Student: An aspartate stands out among the leucines and valines at this site on the target, a STAS domain-containing protein from Actinomycetota. What suits such a surface?

The target sequence: MRSPEAPLPEPVVWALGPGLARADIPGLCDRLEILLDAVDGVVEFDVSAVHRPDAVTVDALARLHLAARRRGRRIQISGASPGLVALLSLIGLADVLPLR

The starting 90-residue minibinder: SAEEQFEKLKLLLEFMADNPEEFVENNEELAKAVKEGLEELEKASDPEKTVRRVARRFKRAFKKFREKNKDHSSLLKEAILSKAEEFAKV

Here is the predicted structure of the unmutated complex.
Amino acid sequence: MRSPEAPLPEPVVWALGPGLARADIPGLCDRLEILLDAVDGVVEFDVSAVHRPDAVTVDALARLHLAARRRGRRIQISGASPGLVALLSLIGLADVLPLR
Amino acid sequence: SAEEQFEKLKLLLEFMADNPEEFVENNEELAKAVKEGLEELEKASDPEKTVRRVARRFKRAFKKFREKNKDHSSLLKEAILSKAEEFAKV
Repeated sequence: MRSPEAPLPEPVVWALGPGLARADIPGLCDRLEILLDAVDGVVEFDVSAVHRPDAVTVDALARLHLAARRRGRRIQISGASPGLVALLSLIGLADVLPLR
Repeated sequence: SAEEQFEKLKLLLEFMADNPEEFVENNEELAKAVKEGLEELEKASDPEKTVRRVARRFKRAFKKFREKNKDHSSLLKEAILSKAEEFAKV
């Protein structure tokens, strides 16, 4: 199976929709690891469709962050509401917030 | 500062109250600690003393909740407990 992405100067952007189920998280992590092997840059998750933080989404972001960190890589998110930004900062996940 | 810790503890408790399926349902001790904690923070005249008291009670309840739910380990729950321990030491 071919990688769906070619190497690009732009970050790879992955949209997270509302209604993420806890059962989906391991598959998201597996797919992230495959993508990280195929590209060299930062993988970005667009969370703009997540209007309020929920425990499943926050736990998913934490697990995706850890999966990337175990490979010496990082992720970042975009489109986070102010409430989600505050919560991520509170629990020690500020590293996924955009730095650019 | 005590005011920053006050706002952070309030944010944490509000998050838990807003996610009842994860934290509140079937967890009477934790639900009580969250509800009473928010009420005390709303009335507080001494933020530093109130944060310490609320955080200690919340930490105790959350620790029991985590032990009952060990099979559903989550990085979020560990981060919450670590933060509760930090607030309780103020």

Tutor: That is target D59. Every structure and outcome here comes from a computer prediction of the interface, with nothing measured. Each design is compared with the baseline, the best so far, and all replacements are in the binder.

Student: Is L12->F + L76->E an upgrade?

Tutor: No, a large predicted downgrade. In the baseline, L12 touches target L90, while L76 lies against target A55, V58 and D59. No reliable pose remains. Glutamate may repel D59, though either replacement could be responsible.

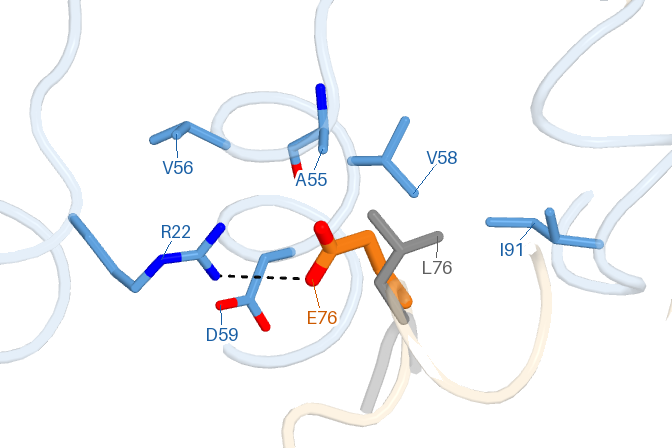
L76->E near target A55, V58 and D59, with the old side chain gray, the new one orange and target residues blue. Dashes in these pictures mark polar contacts in a single prediction; the text follows the consensus of the predictions, so the two can differ.

Student: Can D18->A + F87->P be regarded as beneficial?

Tutor: No, it is predicted to be detrimental. D18's backbone hydrogen-bonds to target R52, and F87 grazes target L90. The new placement is uncertain, perhaps because proline disrupts binder helix 5.

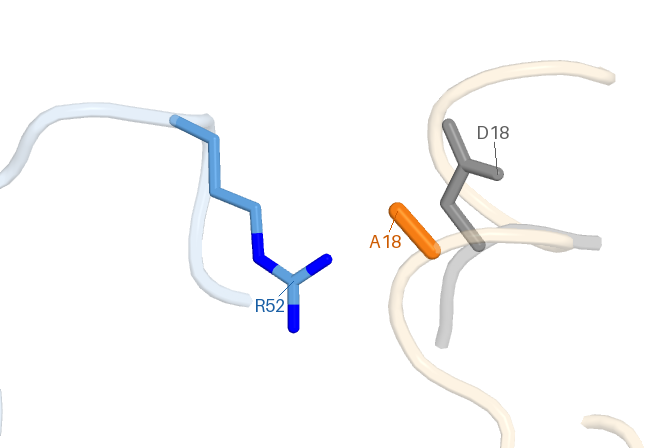
D18->A beside target R52.

Student: Would F15->K + S74->A help or hurt?

Tutor: Hurt greatly, in the model. F15, on helix 1, meets target P53, D54, A55 and L87, and S74 hydrogen-bonds to target D59. Losing both ring and hydroxyl may explain why no dependable pose emerges.

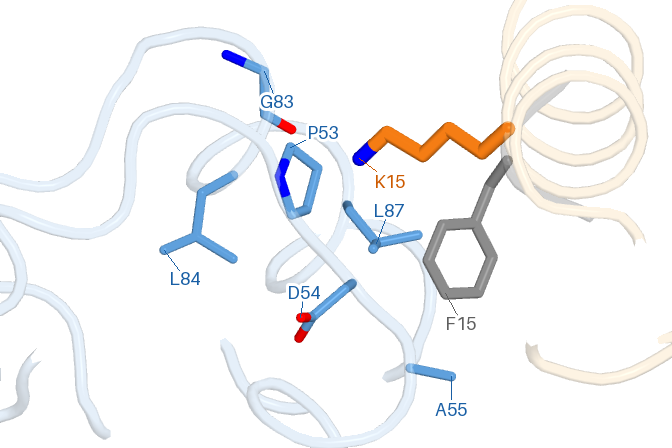
F15->K, overlaid on the earlier pose, near target P53, A55 and L87.

Student: Is F15->M + L75->Q an upgrade?

Tutor: No, a steep computed downgrade. Besides removing F15's ring, it puts a polar amide where L75 rests on target A62, R63 and L66. The docking becomes uncertain, plausibly through lost hydrophobic packing.

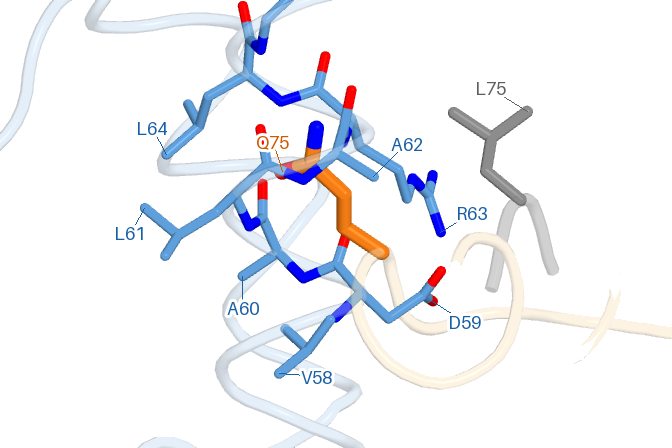
L75->Q, overlaid on the earlier pose, near target D59, A62 and R63.

Student: Is E22->H + D71->L beneficial for engaging the target?

Tutor: Yes, it is predicted to be beneficial, and becomes the baseline. H22 trades a salt bridge with target R22 for packing against target R22, A55 and V56. Loop position 71, previously without a steady partner, gains a backbone hydrogen bond to target R63. The binder also shifts, bringing F15 onto target I91 and L75 onto target L93, so neither replacement earns sole credit.

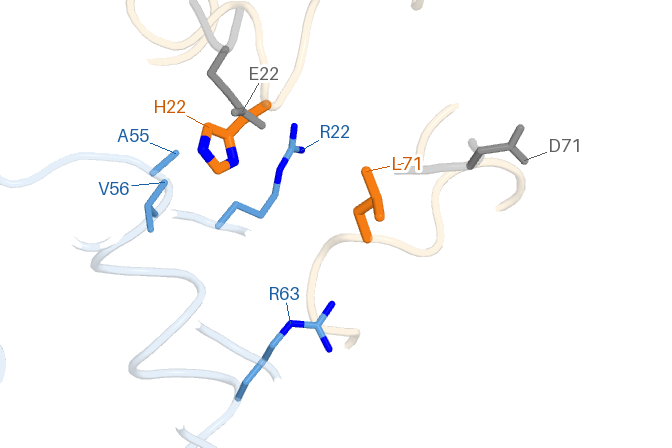
E22->H + D71->L near target R22, A55, V56 and R63.

Student: Would L11->Q + F15->W help or hurt?

Tutor: Hurt badly, by the prediction. L11 covers target L90, and F15 sits against target A55, L87 and I91. The design has no trustworthy pose. Glutamine may suit that greasy patch poorly, but its effect is not isolated.

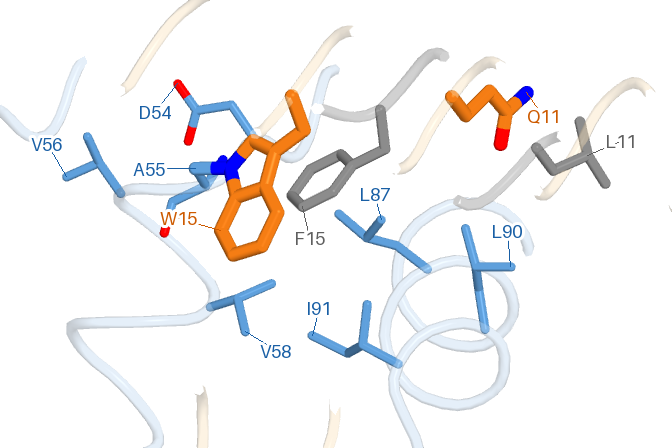
L11->Q + F15->W near target A55, L87, L90 and I91.

Student: Is L76->F + K83->R an upgrade?

Tutor: No, a modelled downgrade. Position 76 leaves target D59 for V58 and I91. Position 83 exchanges packing against target I91 and G92 for hydrogen bonds to the backbone of target S89 and L90. The bulkier ring may fit less well despite these new contacts.

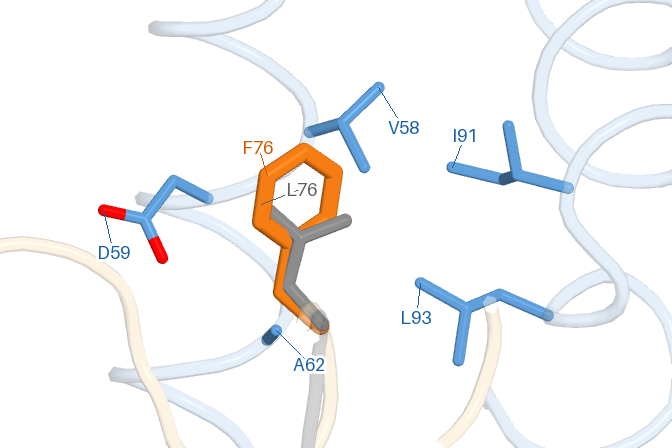
L76->F near target V58, D59 and I91.

Student: Can L12->V + L71->M be considered beneficial?

Tutor: No, it is expected to be highly detrimental. L12 only brushes target L90 and I91, and L71 bonds to target R63 through its backbone. These contacts do not explain why the pose becomes unreliable.

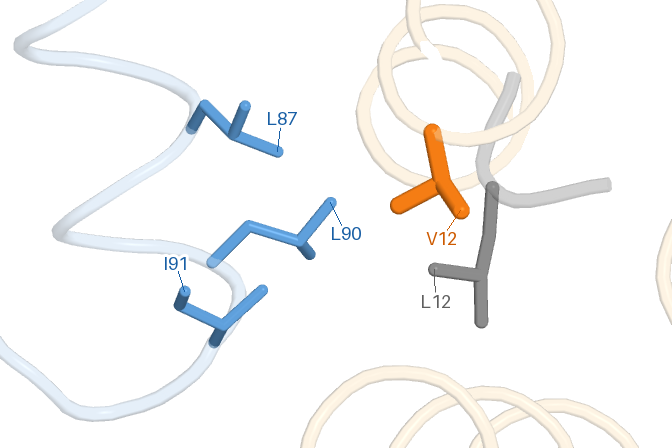
L12->V near target L87, L90 and I91.

Student: Would L12->R + A79->L help or hurt the interaction?

Tutor: Hurt severely, as computed, leaving no credible pose. Arginine brings charge near target L90 and I91, while leucine adds bulk where A79 nestles against target G92 and L93. Either could be unwelcome.

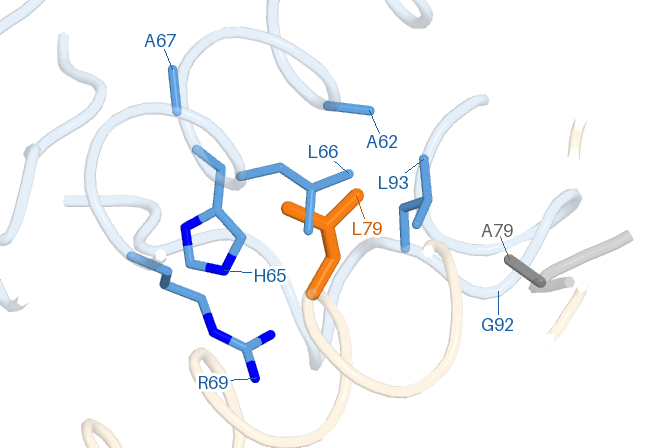
A79->L, overlaid on the earlier pose, near target G92 and L93.

Student: Is S82->N + K83->R an upgrade?

Tutor: Yes, a predicted upgrade, and both carry forward. Position 82 has no lasting target contact either way. R83 again swaps lysine's packing for hydrogen bonds to the backbone of target S89 and L90. Arginine suits exposed carbonyls at a helix end, which suggests that L76->F causes the earlier setback.

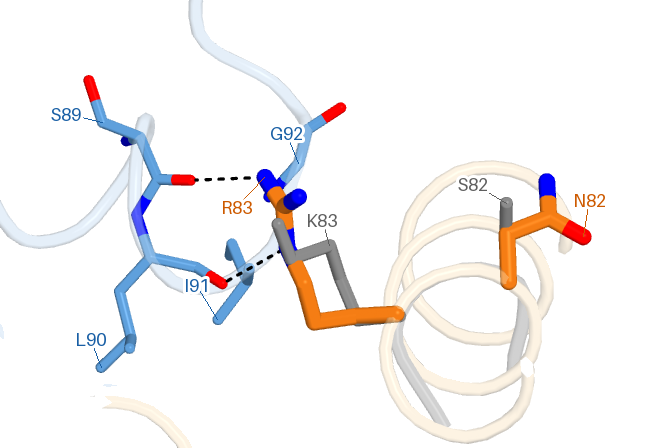
S82->N + K83->R with target S89, L90, I91 and G92.

Student: Is K59->H + H72->L beneficial?

Tutor: Yes, the model finds it beneficial, making it the baseline. Binder position 59 has no steady target contact before or after. H72 only skims target D59 and R63, whereas L72 settles against D59, so a closer loop fit may be the reason.

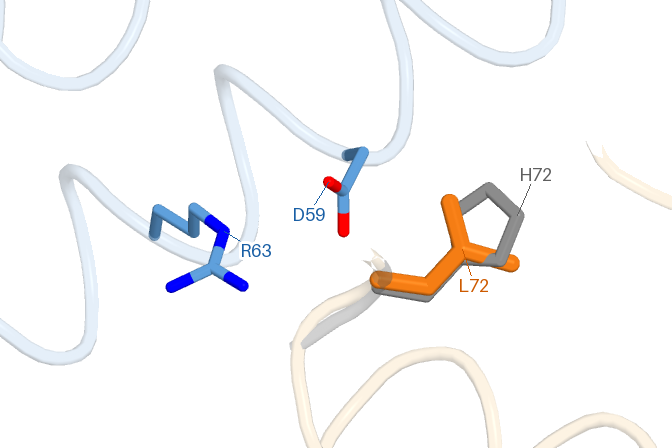
H72->L beside target D59 and R63.

Student: Would A79->Y + R83->S help or hurt?

Tutor: Hurt considerably, in the prediction. A79 touches just target L93, while tyrosine also reaches I91 and G92. However, F15 loses target I91 and L75 loses target L93 and V96, suggesting crowding. Serine keeps the bond to target L90's backbone but drops the one to S89.

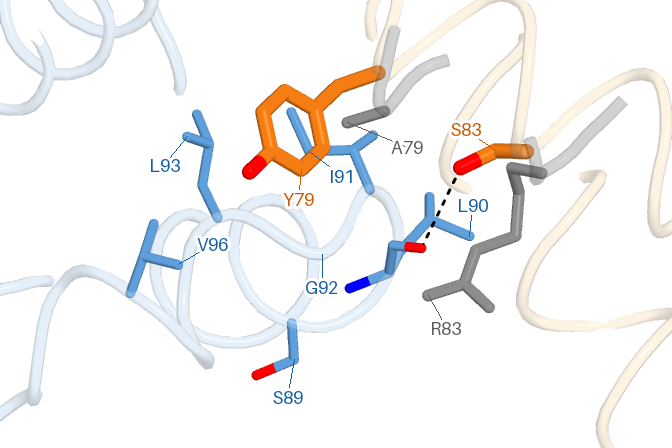
A79->Y + R83->S near target S89, L90, I91 and L93.

Student: Is H22->E + R66->A an upgrade?

Tutor: Yes, a computed upgrade, and the new baseline. H22 rests on target R22 and A55; glutamate restores the salt bridge to that arginine and touches target A55 and V56. Binder position 66 has no steady target partner in either form. Charge pairing may explain the gain, so the earlier E22->H may simply have ridden along with D71->L.

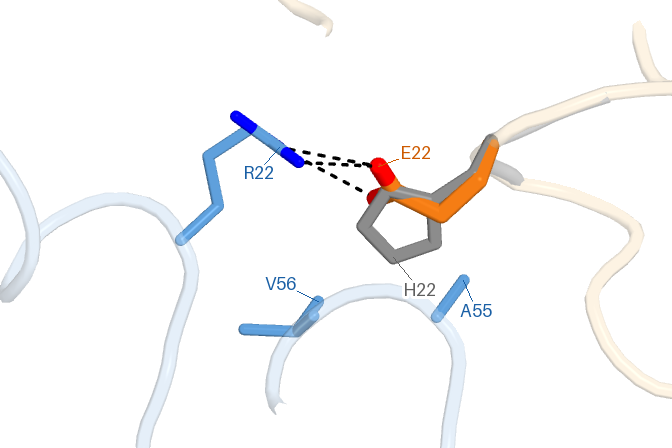
H22->E near target R22, A55 and V56.

Student: Can F15->W + L71->E be regarded as beneficial?

Tutor: No, it is inconsequential in the model, so the baseline stays. Tryptophan meets target A55, L87 and I91 just as phenylalanine does. E71 retains backbone bonds to target R22 and R63 and adds a salt bridge to the former, without net gain. This tolerance of tryptophan casts suspicion on L11->Q in the earlier pairing.

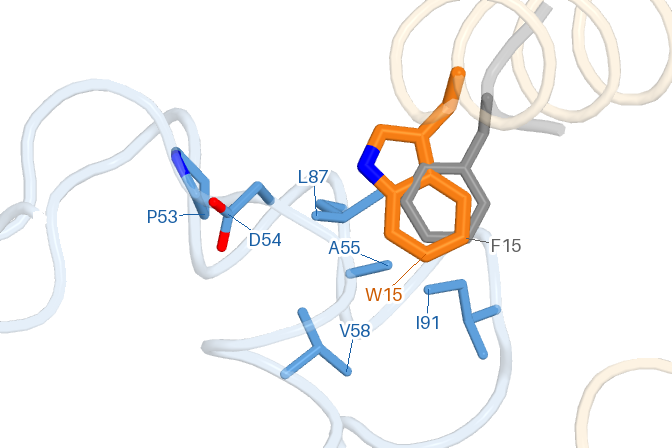
F15->W near target A55, L87 and I91.

Student: Would L12->W + R83->M help or hurt?

Tutor: Hurt a great deal, as modelled. W12 presses against target L87, L90 and I91, a patch leucine hardly reaches, but F15 loses target I91. M83 lies on target L90 and I91 and cannot donate arginine's hydrogen bonds. The added packing apparently fails to compensate.

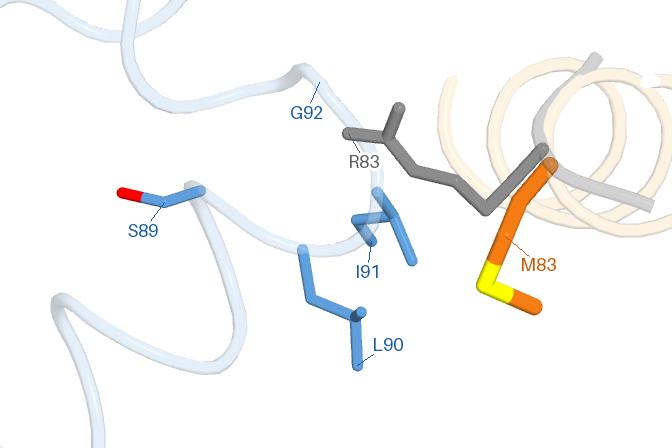
R83->M near target S89, L90 and I91.

Student: Is L75->K + A79->L an upgrade?

Tutor: No, a major predicted downgrade. Position 75 keeps target A62 and L66 but loses L93 and V96, and its new positive charge sits near target R69. Position 79 still touches target L93. Lost packing and repulsion are plausible causes, as is bulk at 79.

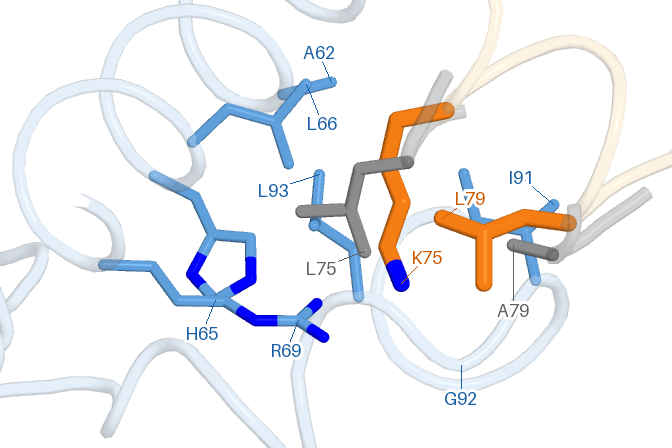
L75->K + A79->L near target A62, L66, R69 and L93.

Student: Is K70->L + L71->D beneficial?

Tutor: No, its computed effect is negligible, and neither is kept. Position 70 still just grazes target R63. D71 preserves the packing against target R22 and the backbone bonds to target R22 and R63, which apparently do not require leucine.

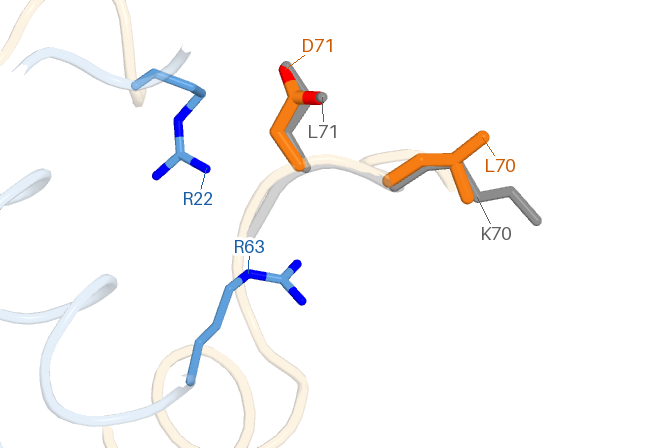
K70->L + L71->D beside target R22 and R63.

Student: Would F15->Y + L72->D help or hurt?

Tutor: Hurt sharply, by the prediction, with no convincing pose. Tyrosine adds a hydroxyl where F15 meets nonpolar target A55, L87 and I91, and aspartate puts negative charge where L72 touches target D59. Both could be costly.

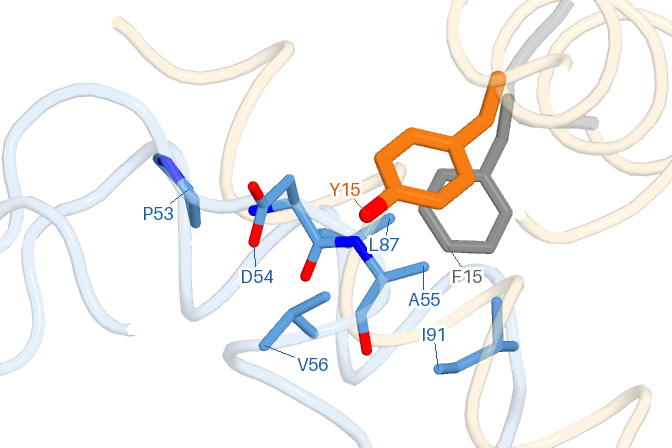
F15->Y, overlaid on the earlier pose, near target A55, L87 and I91.

Student: Is L75->H + L76->P an upgrade?

Tutor: No, a large modelled downgrade. L75 fits among target A62, L66, L93 and V96, and L76 leans on target D59. The new design cannot be placed reliably. Histidine may be too polar, and proline may distort the start of helix 5.

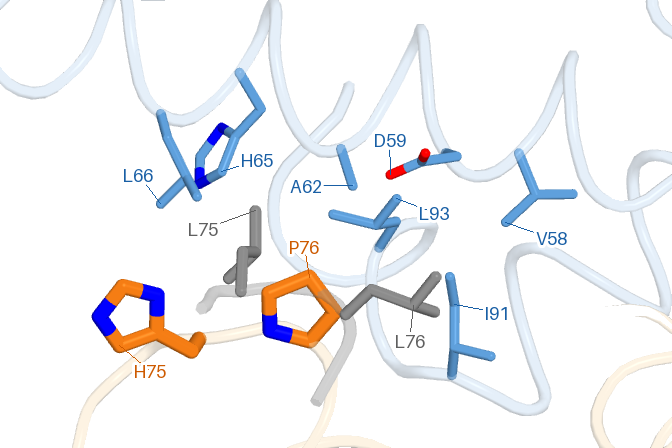
L75->H + L76->P near target D59, A62, L66 and L93.

Student: Which design is best overall?

Tutor: The one carrying K59->H + R66->A + D71->L + H72->L + S82->N + K83->R, with E22 restored. Its interface is confidently predicted and ranks far above the start.

Its sequence: SAEEQFEKLKLLLEFMADNPEEFVENNEELAKAVKEGLEELEKASDPEKTVRRVARRFHRAFKKFAEKNKLLSSLLKEAILNRAEEFAKV

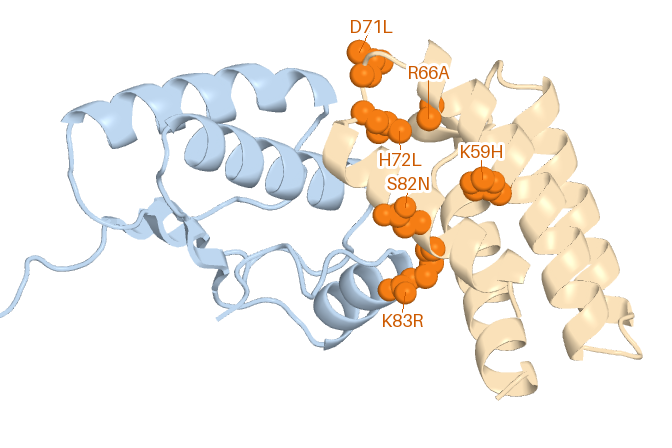
The final complex, with the target pale blue, the binder pale orange and side chains that differ from the start as orange spheres.

Student: So what does this target want from a binder?

Tutor: The predictions favor hydrophobic contacts bordered by polar ones, though paired replacements make each position's role an inference. They favor leucine at 11 against target L90, phenylalanine or possibly tryptophan at 15 against target A55, L87 and I91, and leucine at 75 among target A62, L66, L93 and V96. Leucine at 12 and a small alanine at 79 appear worth keeping.

Around target D59, they favor leucines at 72 and 76, with binder S73 supplying hydrogen bonds. At the edges, they favor glutamate at 22 for target R22 and arginine at 83 for the backbone of target S89 and L90. Position 71 bonds through its backbone and accepts leucine or an acidic residue.

They disfavor acids beside target D59, polar or charged groups at 11, 15 and 75, extra bulk at 12, 76 or 79, and proline in helix 5.